# Reading a Nanobody Interface on a Helix-Turn-Helix Regulator

The target is a helix-turn-helix transcriptional regulator from Eubacteriales, possibly one domain of a longer protein. Proteins of this family typically bind DNA.

Target sequence: MNVTYKKLWKLLIDKQITAADIRRATELSSCTMSKLRHDEPVSITVLLKVAAVLDCDISDMCEFEKSSVDR

The binder is a nanobody of 121 residues, numbered sequentially along the chain rather than by an antibody scheme.

Starting design: DVQLQESGGGSVQAGGSLTLSCTASGLNFVGYRMGWYRQAPGKERELIATINFYGKIYYKDSVQGRFIITRDNTGDNTKSTVTLQMNRLKPEDTAVYYCNTVSPLTGVSTWGQGTRVTVSS

The predicted pose of the binder on its target:
Amino acid sequence: MNVTYKKLWKLLIDKQITAADIRRATELSSCTMSKLRHDEPVSITVLLKVAAVLDCDISDMCEFEKSSVDR
Amino acid sequence: DVQLQESGGGSVQAGGSLTLSCTASGLNFVGYRMGWYRQAPGKERELIATINFYGKIYYKDSVQGRFIITRDNTGDNTKSTVTLQMNRLKPEDTAVYYCNTVSPLTGVSTWGQGTRVTVSS
């Protein structure tokens, strides 16, 4: 089971804001922003901050993808 | 620090119009909610209209249809200007009007100094 943030990046386009805007508004580190960009897990606290700034739910920003391998 | 600059208050006869303006600056305003409250003499401060960064609007029932809130954000999002167009003003609209911002992360409010609106009959 992997995480993807494809929804997040689409949401930013729809709301006409940039990844840099999010970084500045949430005060997230460049390391954390890199994890989001590369579909790496981040803490729930990071997701709460991003959701608060975007006025959305966590489910609007990410989803889980099944691995290509069995359970 | 958040800086708020309000303008546009004054006196008008009943049925007239006024436009209030408030510019927030001093940080990045992505995700901030902005709005207008008012306080008449001897009354509690009341919320009259809000608009979030993405354009979601609320109006108190007593002003809906008469007041129009709009918001303009600078391209770098370091300033936001909220405008309240007040039409068909009534003497009961007489109050000090306060601009307000709310942080999406903390919920903390910042308030303007207030601008007086007087509506005479």

All structures here, and all statements about binding, are computed by a prediction model; none is a laboratory measurement.

In the starting model, three binder loops and one framework residue meet the target. In CDR1, Val30 lies against target Asp21, Ala25 and Val53. In CDR2, Asn52 hydrogen-bonds to target Asp55, while Tyr54 covers target Lys15, Val53, Leu54 and Asp55, and its side chain hydrogen-bonds to the backbone of Val53. In CDR3, Pro104 touches target Val53, and Leu105 sits on target Thr26, Lys49 and Val53. Framework Asn77 hydrogen-bonds to target Asp21. This design is the first baseline; each candidate is compared with the baseline of its moment.

## Candidate 1

What happens when CDR1 and CDR2 change together, through p.Gly31Leu + p.Tyr54Lys + p.Lys56Tyr?

Result: The candidate is a far poorer predicted binder, and the baseline stays. The model no longer places the binder reliably, so no new contacts can be read. In the baseline, Gly31 only grazes target Val53 and Lys56 only grazes target Asp55, whereas Tyr54 is a major contact. Lys54 would probably bring a positive charge close to target Lys15, a likely mismatch, though the three substitutions are not separated.

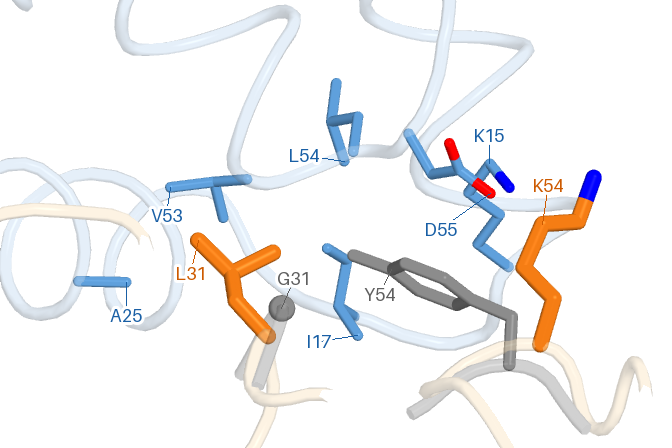
p.Tyr54Lys and p.Gly31Leu laid onto the earlier design's pose, with the old side chains gray, the new ones orange and target residues including Lys15, Val53 and Asp55 blue. In every panel, a dashed line is a polar contact in that particular model; the text counts only contacts that most of the models share.

## Candidate 2

Can larger aromatics in CDR2 and CDR3, plus a swap of one positive residue for another, help: p.Tyr54Trp + p.Lys56Arg + p.Leu105Phe?

Result: Predicted binding is essentially unchanged, and the baseline is kept. Arg56 forms a salt bridge with target Asp55, which Lys56 only grazed. Trp54 keeps the hydrogen bond to the backbone of target Val53 and reaches Ile17, but no longer covers Val53 or Asp55. Phe105 holds Lys49 and Val53 and gives up Thr26. Asn77 also loses its bond to target Asp21, so gains and losses may roughly cancel.

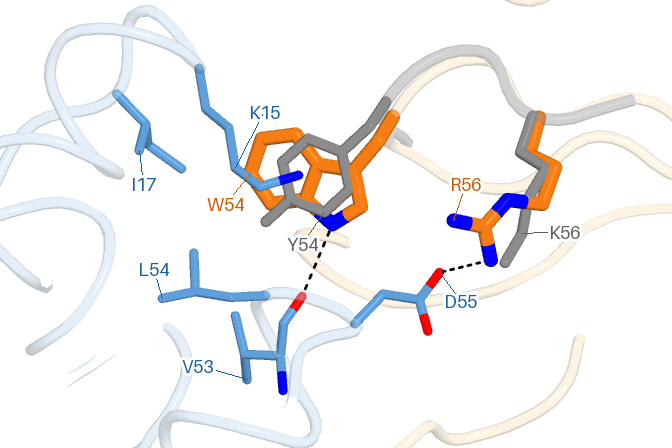
p.Tyr54Trp and p.Lys56Arg near target Lys15, Ile17, Val53, Leu54 and Asp55.

## Candidate 3

What follows from one substitution in each CDR: p.Asn28Ser + p.Tyr54Val + p.Pro104Glu?

Result: The modelled interaction gets weaker, and the baseline is retained. Ser28 gains a hydrogen bond to target Asp21, where Asn28 made only slight contact. Val54, however, touches only target Lys15, and the bond to the Val53 backbone is gone. Glu104 merely brushes target Ala52 and Val53. The small, nonpolar valine likely cannot replace what tyrosine does at position 54, although Glu104 may share the blame.

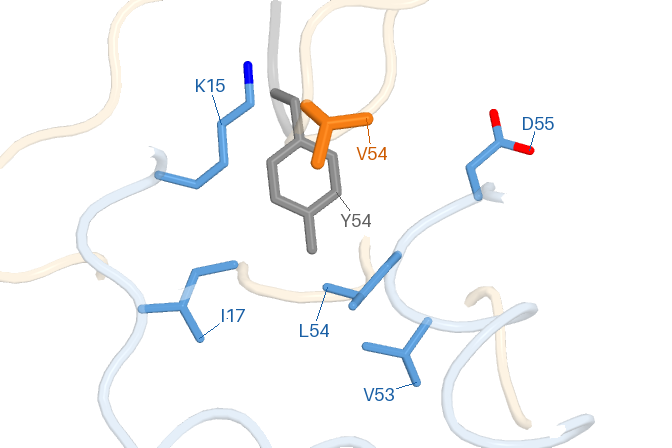
p.Tyr54Val beside target Lys15, Ile17, Val53, Leu54 and Asp55.

## Candidate 4

How does the interface respond to p.Val30Ile + p.Tyr54His + p.Lys56Tyr?

Result: This is a poorer predicted binder, so the baseline does not move. Ile30 keeps all of valine's contacts and adds target Ile17. His54 hydrogen-bonds to target Lys15 and to the backbone of Val53, but its packing shrinks to Lys15 and Leu54. Tyr56 touches Asp55 as lightly as lysine did, and Asn77 loses its bond to Asp21. The smaller ring at position 54 probably covers less of the target.

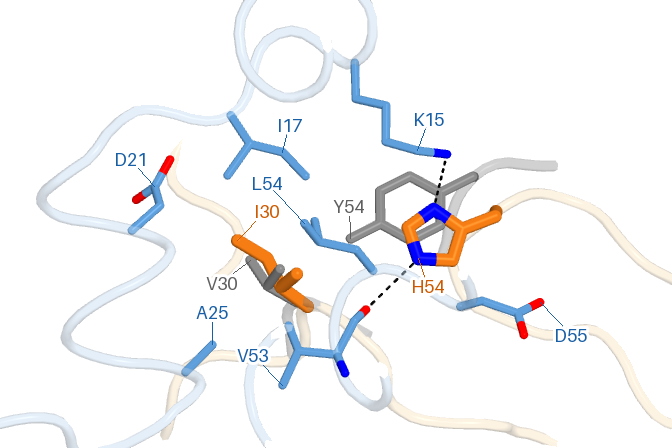
p.Tyr54His and p.Val30Ile, with target residues including Lys15, Ile17, Asp21, Ala25 and Val53.

## Candidate 5

What do p.Phe53His + p.Tyr54Leu + p.Leu105Glu do across CDR2 and CDR3?

Result: They are predicted to impair binding severely, and the baseline remains. No trustworthy arrangement emerges from the model. Baseline Phe53 only skims target Ile17, so the larger stakes are at Tyr54 and at Leu105, which rests on target Thr26, Lys49 and Val53. Leucine's side chain cannot make tyrosine's hydrogen bond to the Val53 backbone, one plausible cause among the three changes.

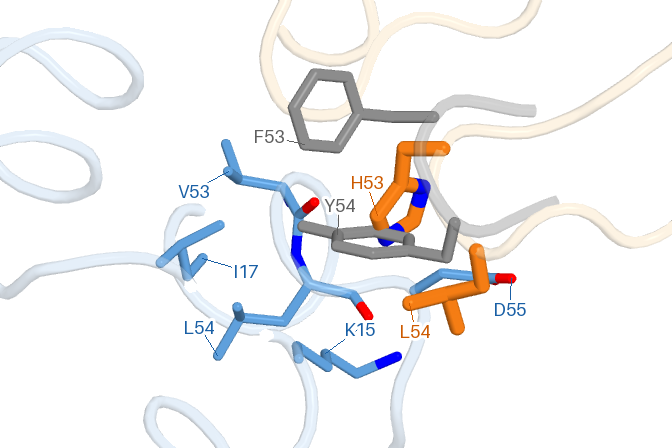
p.Tyr54Leu and p.Phe53His laid onto the earlier design's pose, near target Lys15, Ile17, Val53, Leu54 and Asp55.

## Candidate 6

Does the site accept charge in CDR1 and CDR2 and an aromatic in CDR3, with p.Val30Lys + p.Tyr54Asp + p.Pro104Tyr?

Result: Predicted binding is greatly reduced, and the baseline stands. The model offers no dependable pose. Val30 normally lies against target Asp21, Ala25 and Val53, and Pro104 against Val53. Lys30 might suit Asp21, but its charge is a likely poor match for the nonpolar Ala25 and Val53. Asp54 and Tyr104 could be equally responsible.

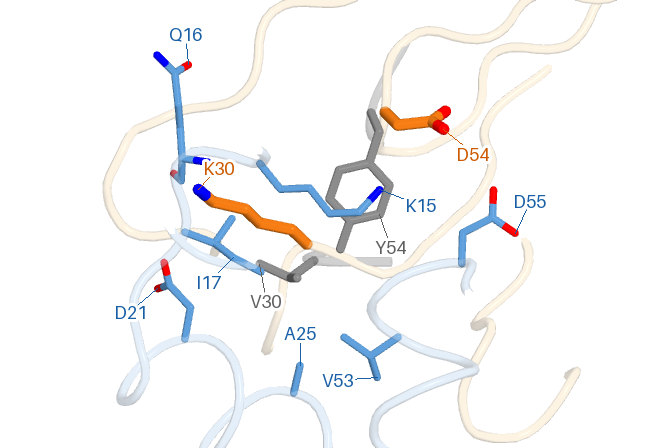
p.Tyr54Asp and p.Val30Lys laid onto the earlier design's pose, with target residues including Lys15, Asp21, Ala25 and Val53.

## Candidate 7

With Tyr54 left alone, what is the effect of p.Val30Thr + p.Lys56Arg + p.Leu105Tyr?

Result: The modelled interaction gets much weaker, and the baseline is not replaced. The binder's placement becomes uncertain. Since p.Lys56Arg was also present in candidate 2, which held level, suspicion falls more on the other two positions. Threonine is more polar than valine and probably suits target Ala25 and Val53 less well; Tyr105 may add to the problem.

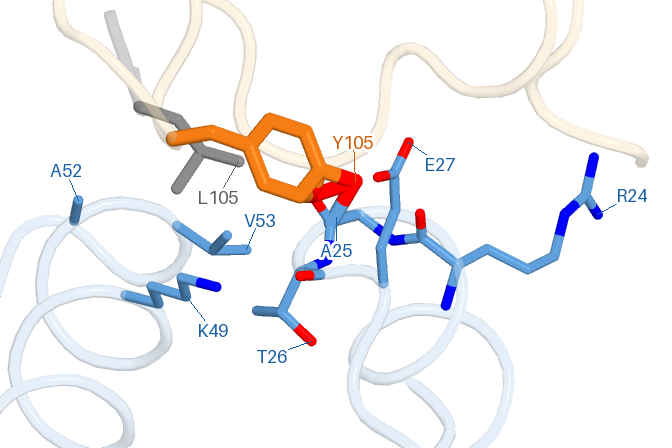
p.Leu105Tyr near target residues including Ala25, Thr26, Lys49, Ala52 and Val53.

## Candidate 8

How much do small chemical changes matter in p.Asn52Asp + p.Tyr54Phe + p.Pro104Ile?

Result: The candidate is a far poorer predicted binder, leaving the baseline in place. The model cannot settle the complex. Asn52 hydrogen-bonds to target Asp55 in the baseline; an aspartate there would likely set one negative charge against another. Phe54 also lacks the hydroxyl of tyrosine, and the separate effects, including that of Ile104, remain unknown.

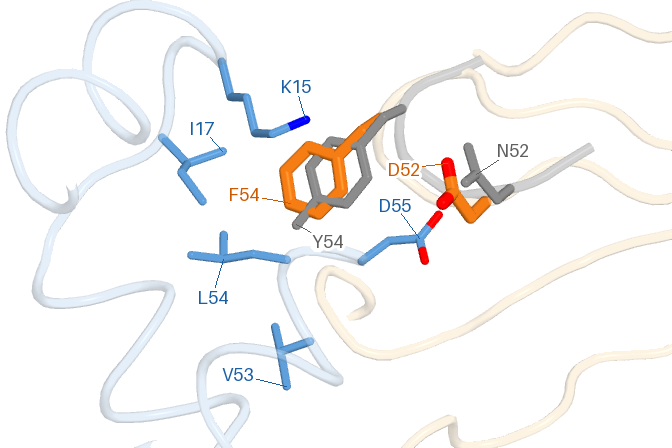
p.Tyr54Phe and p.Asn52Asp near target Lys15, Ile17, Val53, Leu54 and Asp55.

## Candidate 9

What if CDR1 and CDR2 take p.Asn28Gln + p.Val30Leu + p.Tyr54Gln?

Result: Predicted binding is sharply reduced, and the baseline carries on. Again, no pose can be relied upon. Asn28 contributes only glancing contact with target Asp21, Arg24 and Ala25, while Tyr54 does far more. Glutamine has no aromatic ring to cover Lys15 and its neighbors, a probable weakness. This does not show whether Leu30 is good or bad.

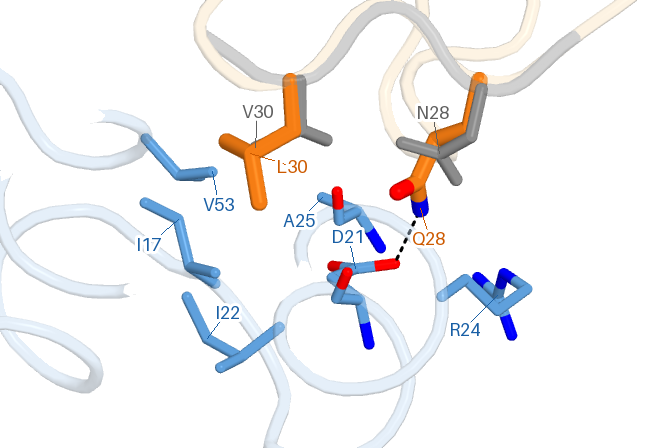
p.Val30Leu and p.Asn28Gln near target residues including Ile17, Asp21, Arg24, Ala25 and Val53.

## Candidate 10

What is the outcome when CDR1 and CDR2 receive p.Asn28Tyr + p.Val30Leu + p.Lys56Arg?

Result: This is a better predicted binder, and all three substitutions enter the new baseline. Tyr28 hydrogen-bonds to target Asp21 and lies on Arg24 and Ala25, which Asn28 barely met. Leu30 retains valine's contacts and adds target Ile17. Arg56 forms a salt bridge with target Asp55. Asn77 loses its bond to Asp21, and Leu105 loses Val53. The extra CDR1 contacts and the paired charges plausibly outweigh this, but the credit cannot be divided.

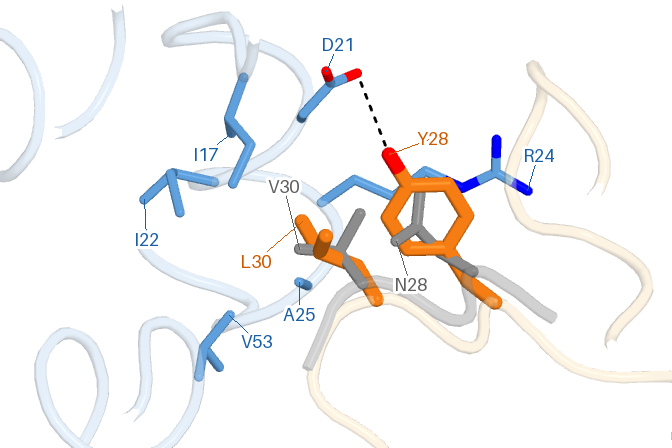
p.Val30Leu and p.Asn28Tyr near target residues including Ile17, Asp21, Arg24, Ala25 and Val53.

## Candidate 11

On this baseline, what do p.Tyr28Ser + p.Tyr54Ile + p.Pro104Gly do?

Result: They are predicted to impair binding badly, and the baseline is unaltered. The model finds no convincing placement. Three contact residues change at once: Tyr28, Tyr54, which now also reaches target Ile17, and Pro104, which touches Ala52 and Val53. All three replacements are smaller, so lost coverage is a reasonable inference, without showing which loss matters most.

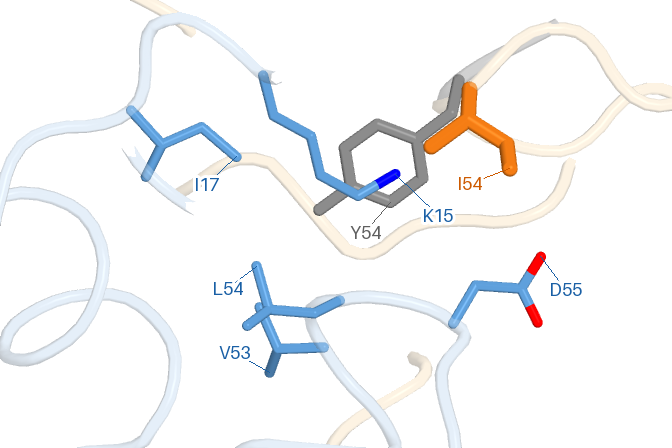
p.Tyr54Ile laid onto the earlier design's pose, near target Lys15, Ile17, Val53, Leu54 and Asp55.

## Candidate 12

How do the aromatic changes at positions 54 and 105 fare beside a new arginine: p.Tyr54Trp + p.Gly55Arg + p.Leu105Phe?

Result: Predicted binding is improved, and the three substitutions join the baseline. Trp54 rests on target Lys15, Ile17 and Leu54 and keeps the hydrogen bond to the Val53 backbone. Phe105 holds Thr26 and Lys49 and adds Ala25 and Val53, while Pro104 loses Val53. Arg55, like Gly55, has no steady contact. The larger aromatic at 105 may help through wider coverage, but its share is not isolated.

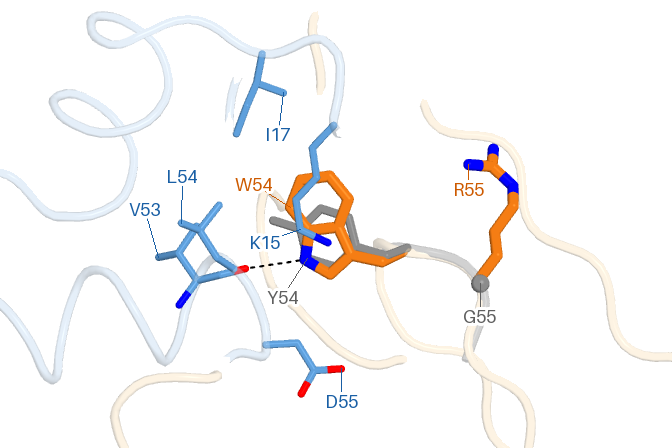
p.Tyr54Trp and p.Gly55Arg near target Lys15, Ile17, Val53, Leu54 and Asp55.

## Candidate 13

What becomes of the interface with p.Tyr28Arg + p.Trp54Leu + p.Pro104Asp?

Result: The modelled interaction gets far weaker, so the baseline holds. The binder has no well-defined position. Tyr28 had bonded to target Asp21 and covered Arg24 and Ala25. Arg28 could attract Asp21 but would probably be repelled by Arg24. Leu54 and Asp104 replace two further contact residues, so the damage cannot be assigned.

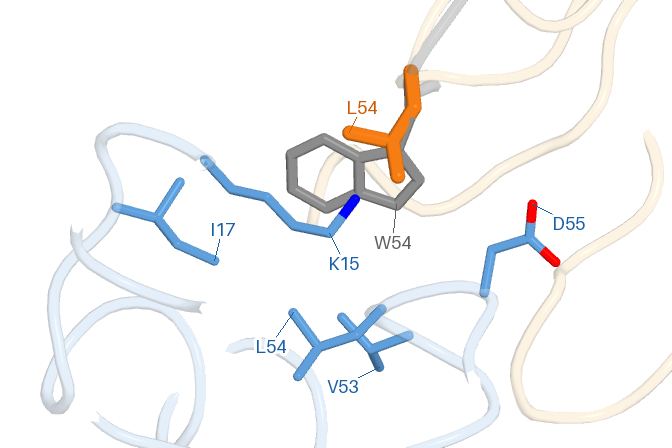
p.Trp54Leu laid onto the earlier design's pose, near target Lys15, Ile17, Val53, Leu54 and Asp55.

## Candidate 14

Does the binder tolerate p.Leu30Val + p.Gly31Ala + p.Arg56Trp?

Result: It is a much poorer predicted binder, and the baseline is untouched. The model gives no firm pose. Leu30 had covered target Ile17, Asp21, Ala25 and Val53; Gly31 had only light contact with Ala52 and Val53. Tryptophan is uncharged and cannot keep the salt bridge from Arg56 to target Asp55, a likely but unisolated cost.

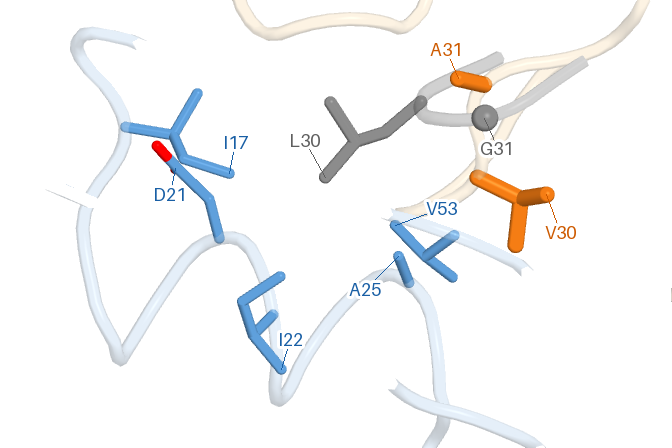
p.Leu30Val and p.Gly31Ala laid onto the earlier design's pose, with target residues including Ile17, Asp21, Ala25 and Val53.

## Candidate 15

What is the combined effect of p.Leu30Pro + p.Trp54Glu + p.Arg56Thr?

Result: Predicted binding is strongly reduced, and the baseline persists. No arrangement can be trusted. Glu54 could in principle attract target Lys15, but it has no aromatic surface for Ile17 and Leu54. That loss probably matters, as may the missing charge at Thr56 and the exchange of Leu30 for proline.

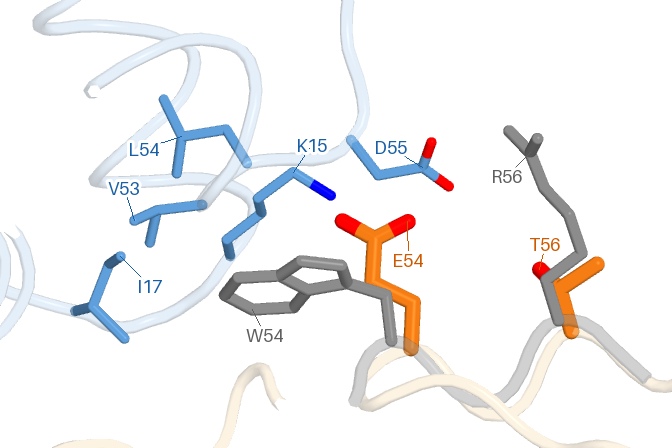
p.Trp54Glu and p.Arg56Thr laid onto the earlier design's pose, near target Lys15, Ile17, Val53, Leu54 and Asp55.

## Candidate 16

How sensitive is the site to close relatives, as in p.Tyr28Phe + p.Leu30Ile + p.Phe105Tyr?

Result: The candidate is a far poorer predicted binder, and the baseline stays put. Here the contacts remain readable. Phe28 still covers target Asp21, Arg24 and Ala25 but, without a hydroxyl, loses the hydrogen bond to Asp21. Ile30 drops Ile17 and Val53. Tyr105 even gains hydrogen bonds to the backbone of Ala25 and Thr26. These modest shifts do not fully explain so large a drop.

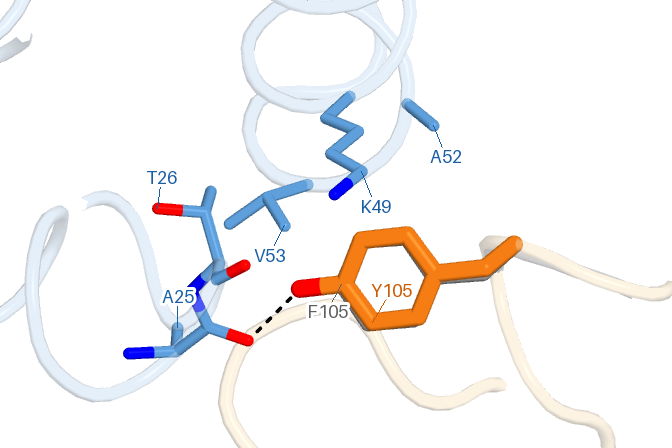
p.Phe105Tyr near target Ala25, Thr26, Lys49, Ala52 and Val53.

## Candidate 17

What do smaller side chains do in all three CDRs, with p.Tyr28Asn + p.Trp54Val + p.Phe105Leu?

Result: Binding is predicted to be heavily impaired, and the baseline endures. Asn28 bonds to target Glu27 and the Arg24 backbone instead of Asp21. Val54 keeps Lys15 and Leu54 but loses Ile17 and the bond to the Val53 backbone. Leu105 retains Lys49, gains Ala52 and loses Ala25, Thr26 and Val53. Phe53 picks up Ile17 and Asp21, yet the loss of aromatic surface probably costs more.

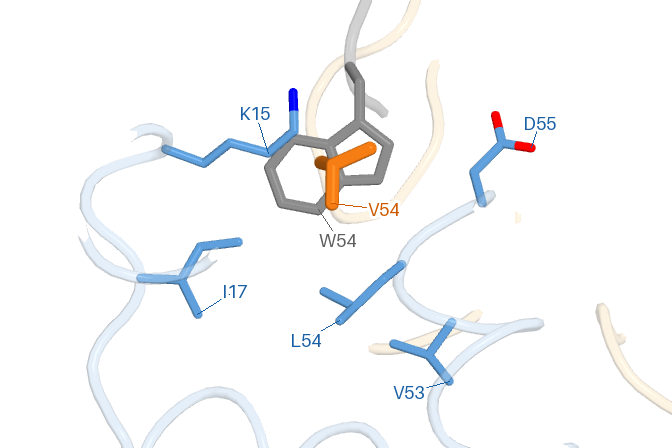
p.Trp54Val near target Lys15, Ile17, Val53, Leu54 and Asp55.

## Candidate 18

Can positions without steady target contact matter, through p.Tyr58Asn + p.Val102Arg + p.Ser103His?

Result: This is a better predicted binder, and the trio is carried into the baseline. Asn58 in CDR2 and Arg102 in CDR3 still make no steady contact, and His103 just reaches target Ala25. Nearby, Pro104 regains Val53 and Phe105 adds Ala52. An indirect effect on CDR3 is possible, but the contacts do not settle the cause.

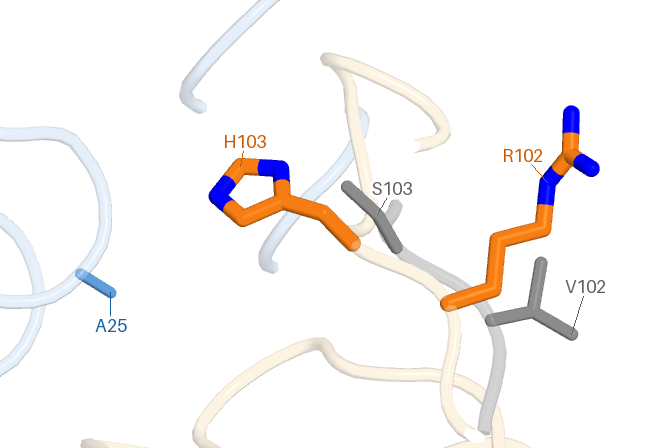
p.Ser103His and p.Val102Arg near target Ala25.

## Candidate 19

What happens with p.Tyr28Ser + p.Leu30Gly + p.Pro104Glu?

Result: The modelled interaction becomes far weaker, and the baseline remains the best design. The complex loses any dependable pose. Glycine has no side chain with which to cover target Ile17, Asp21, Ala25 and Val53 as Leu30 does, a likely contributor. Ser28 and Glu104 alter two more contact residues, so the blame is shared.

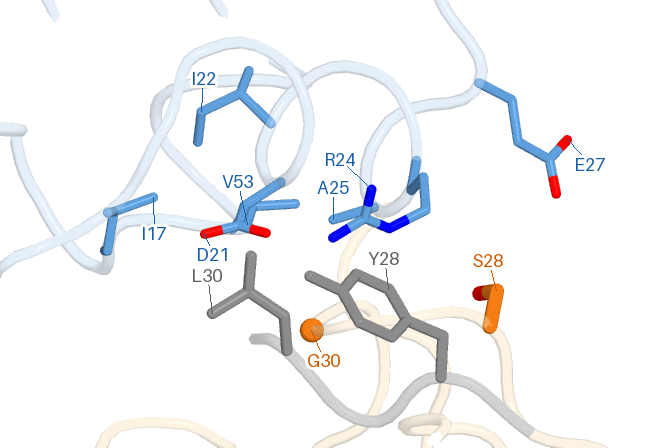
p.Leu30Gly and p.Tyr28Ser near target residues including Ile17, Asp21, Arg24, Ala25 and Val53.

## The design that emerges

The best design combines the substitutions of candidates 10, 12 and 18, and is predicted to bind far better than the start.

Final design: DVQLQESGGGSVQAGGSLTLSCTASGLYFLGYRMGWYRQAPGKERELIATINFWRRINYKDSVQGRFIITRDNTGDNTKSTVTLQMNRLKPEDTAVYYCNTRHPFTGVSTWGQGTRVTVSS

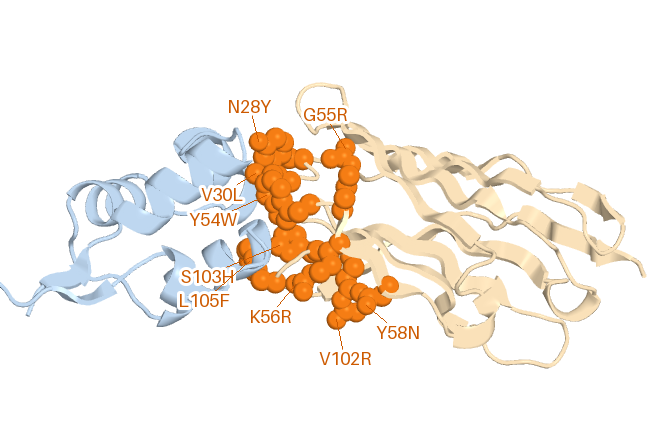
The whole final complex, with the target pale blue, the binder pale orange and the side chains that differ from the start shown as orange spheres.

## What this target wants from a binder

The predictions favor a nonpolar and aromatic surface edged by a few well-matched polar contacts. At position 54, they favor a large aromatic that can also hydrogen-bond to the backbone of target Val53. Tyrosine and tryptophan both serve; every other residue tried there accompanied a loss, though always alongside other changes.

In CDR1, Tyr28 is favored for reaching target Asp21, Arg24 and Ala25, and Leu30 for covering Ile17, Asp21, Ala25 and Val53. Leu30 did not rescue candidate 9, so it depends on its partners. In CDR3, Phe105 suits the surface around Thr26, Lys49, Ala52 and Val53, and every replacement of Pro104 came with weaker predicted binding.

Near target Asp55, the predictions favor Asn52 and a positive residue at 56, with Arg56 forming a salt bridge. That bridge alone guarantees nothing: candidate 2 had it and merely held level.

What the predictions advise against is acid at position 52, 54, 104 or 105, lysine at 30 or 54, and small side chains at the main contact positions. Because substitutions always came in threes, these are tendencies rather than proven single effects. The gain with changes at 58, 102 and 103 also suggests that residues beyond the direct contacts deserve attention, even when the reason is unclear.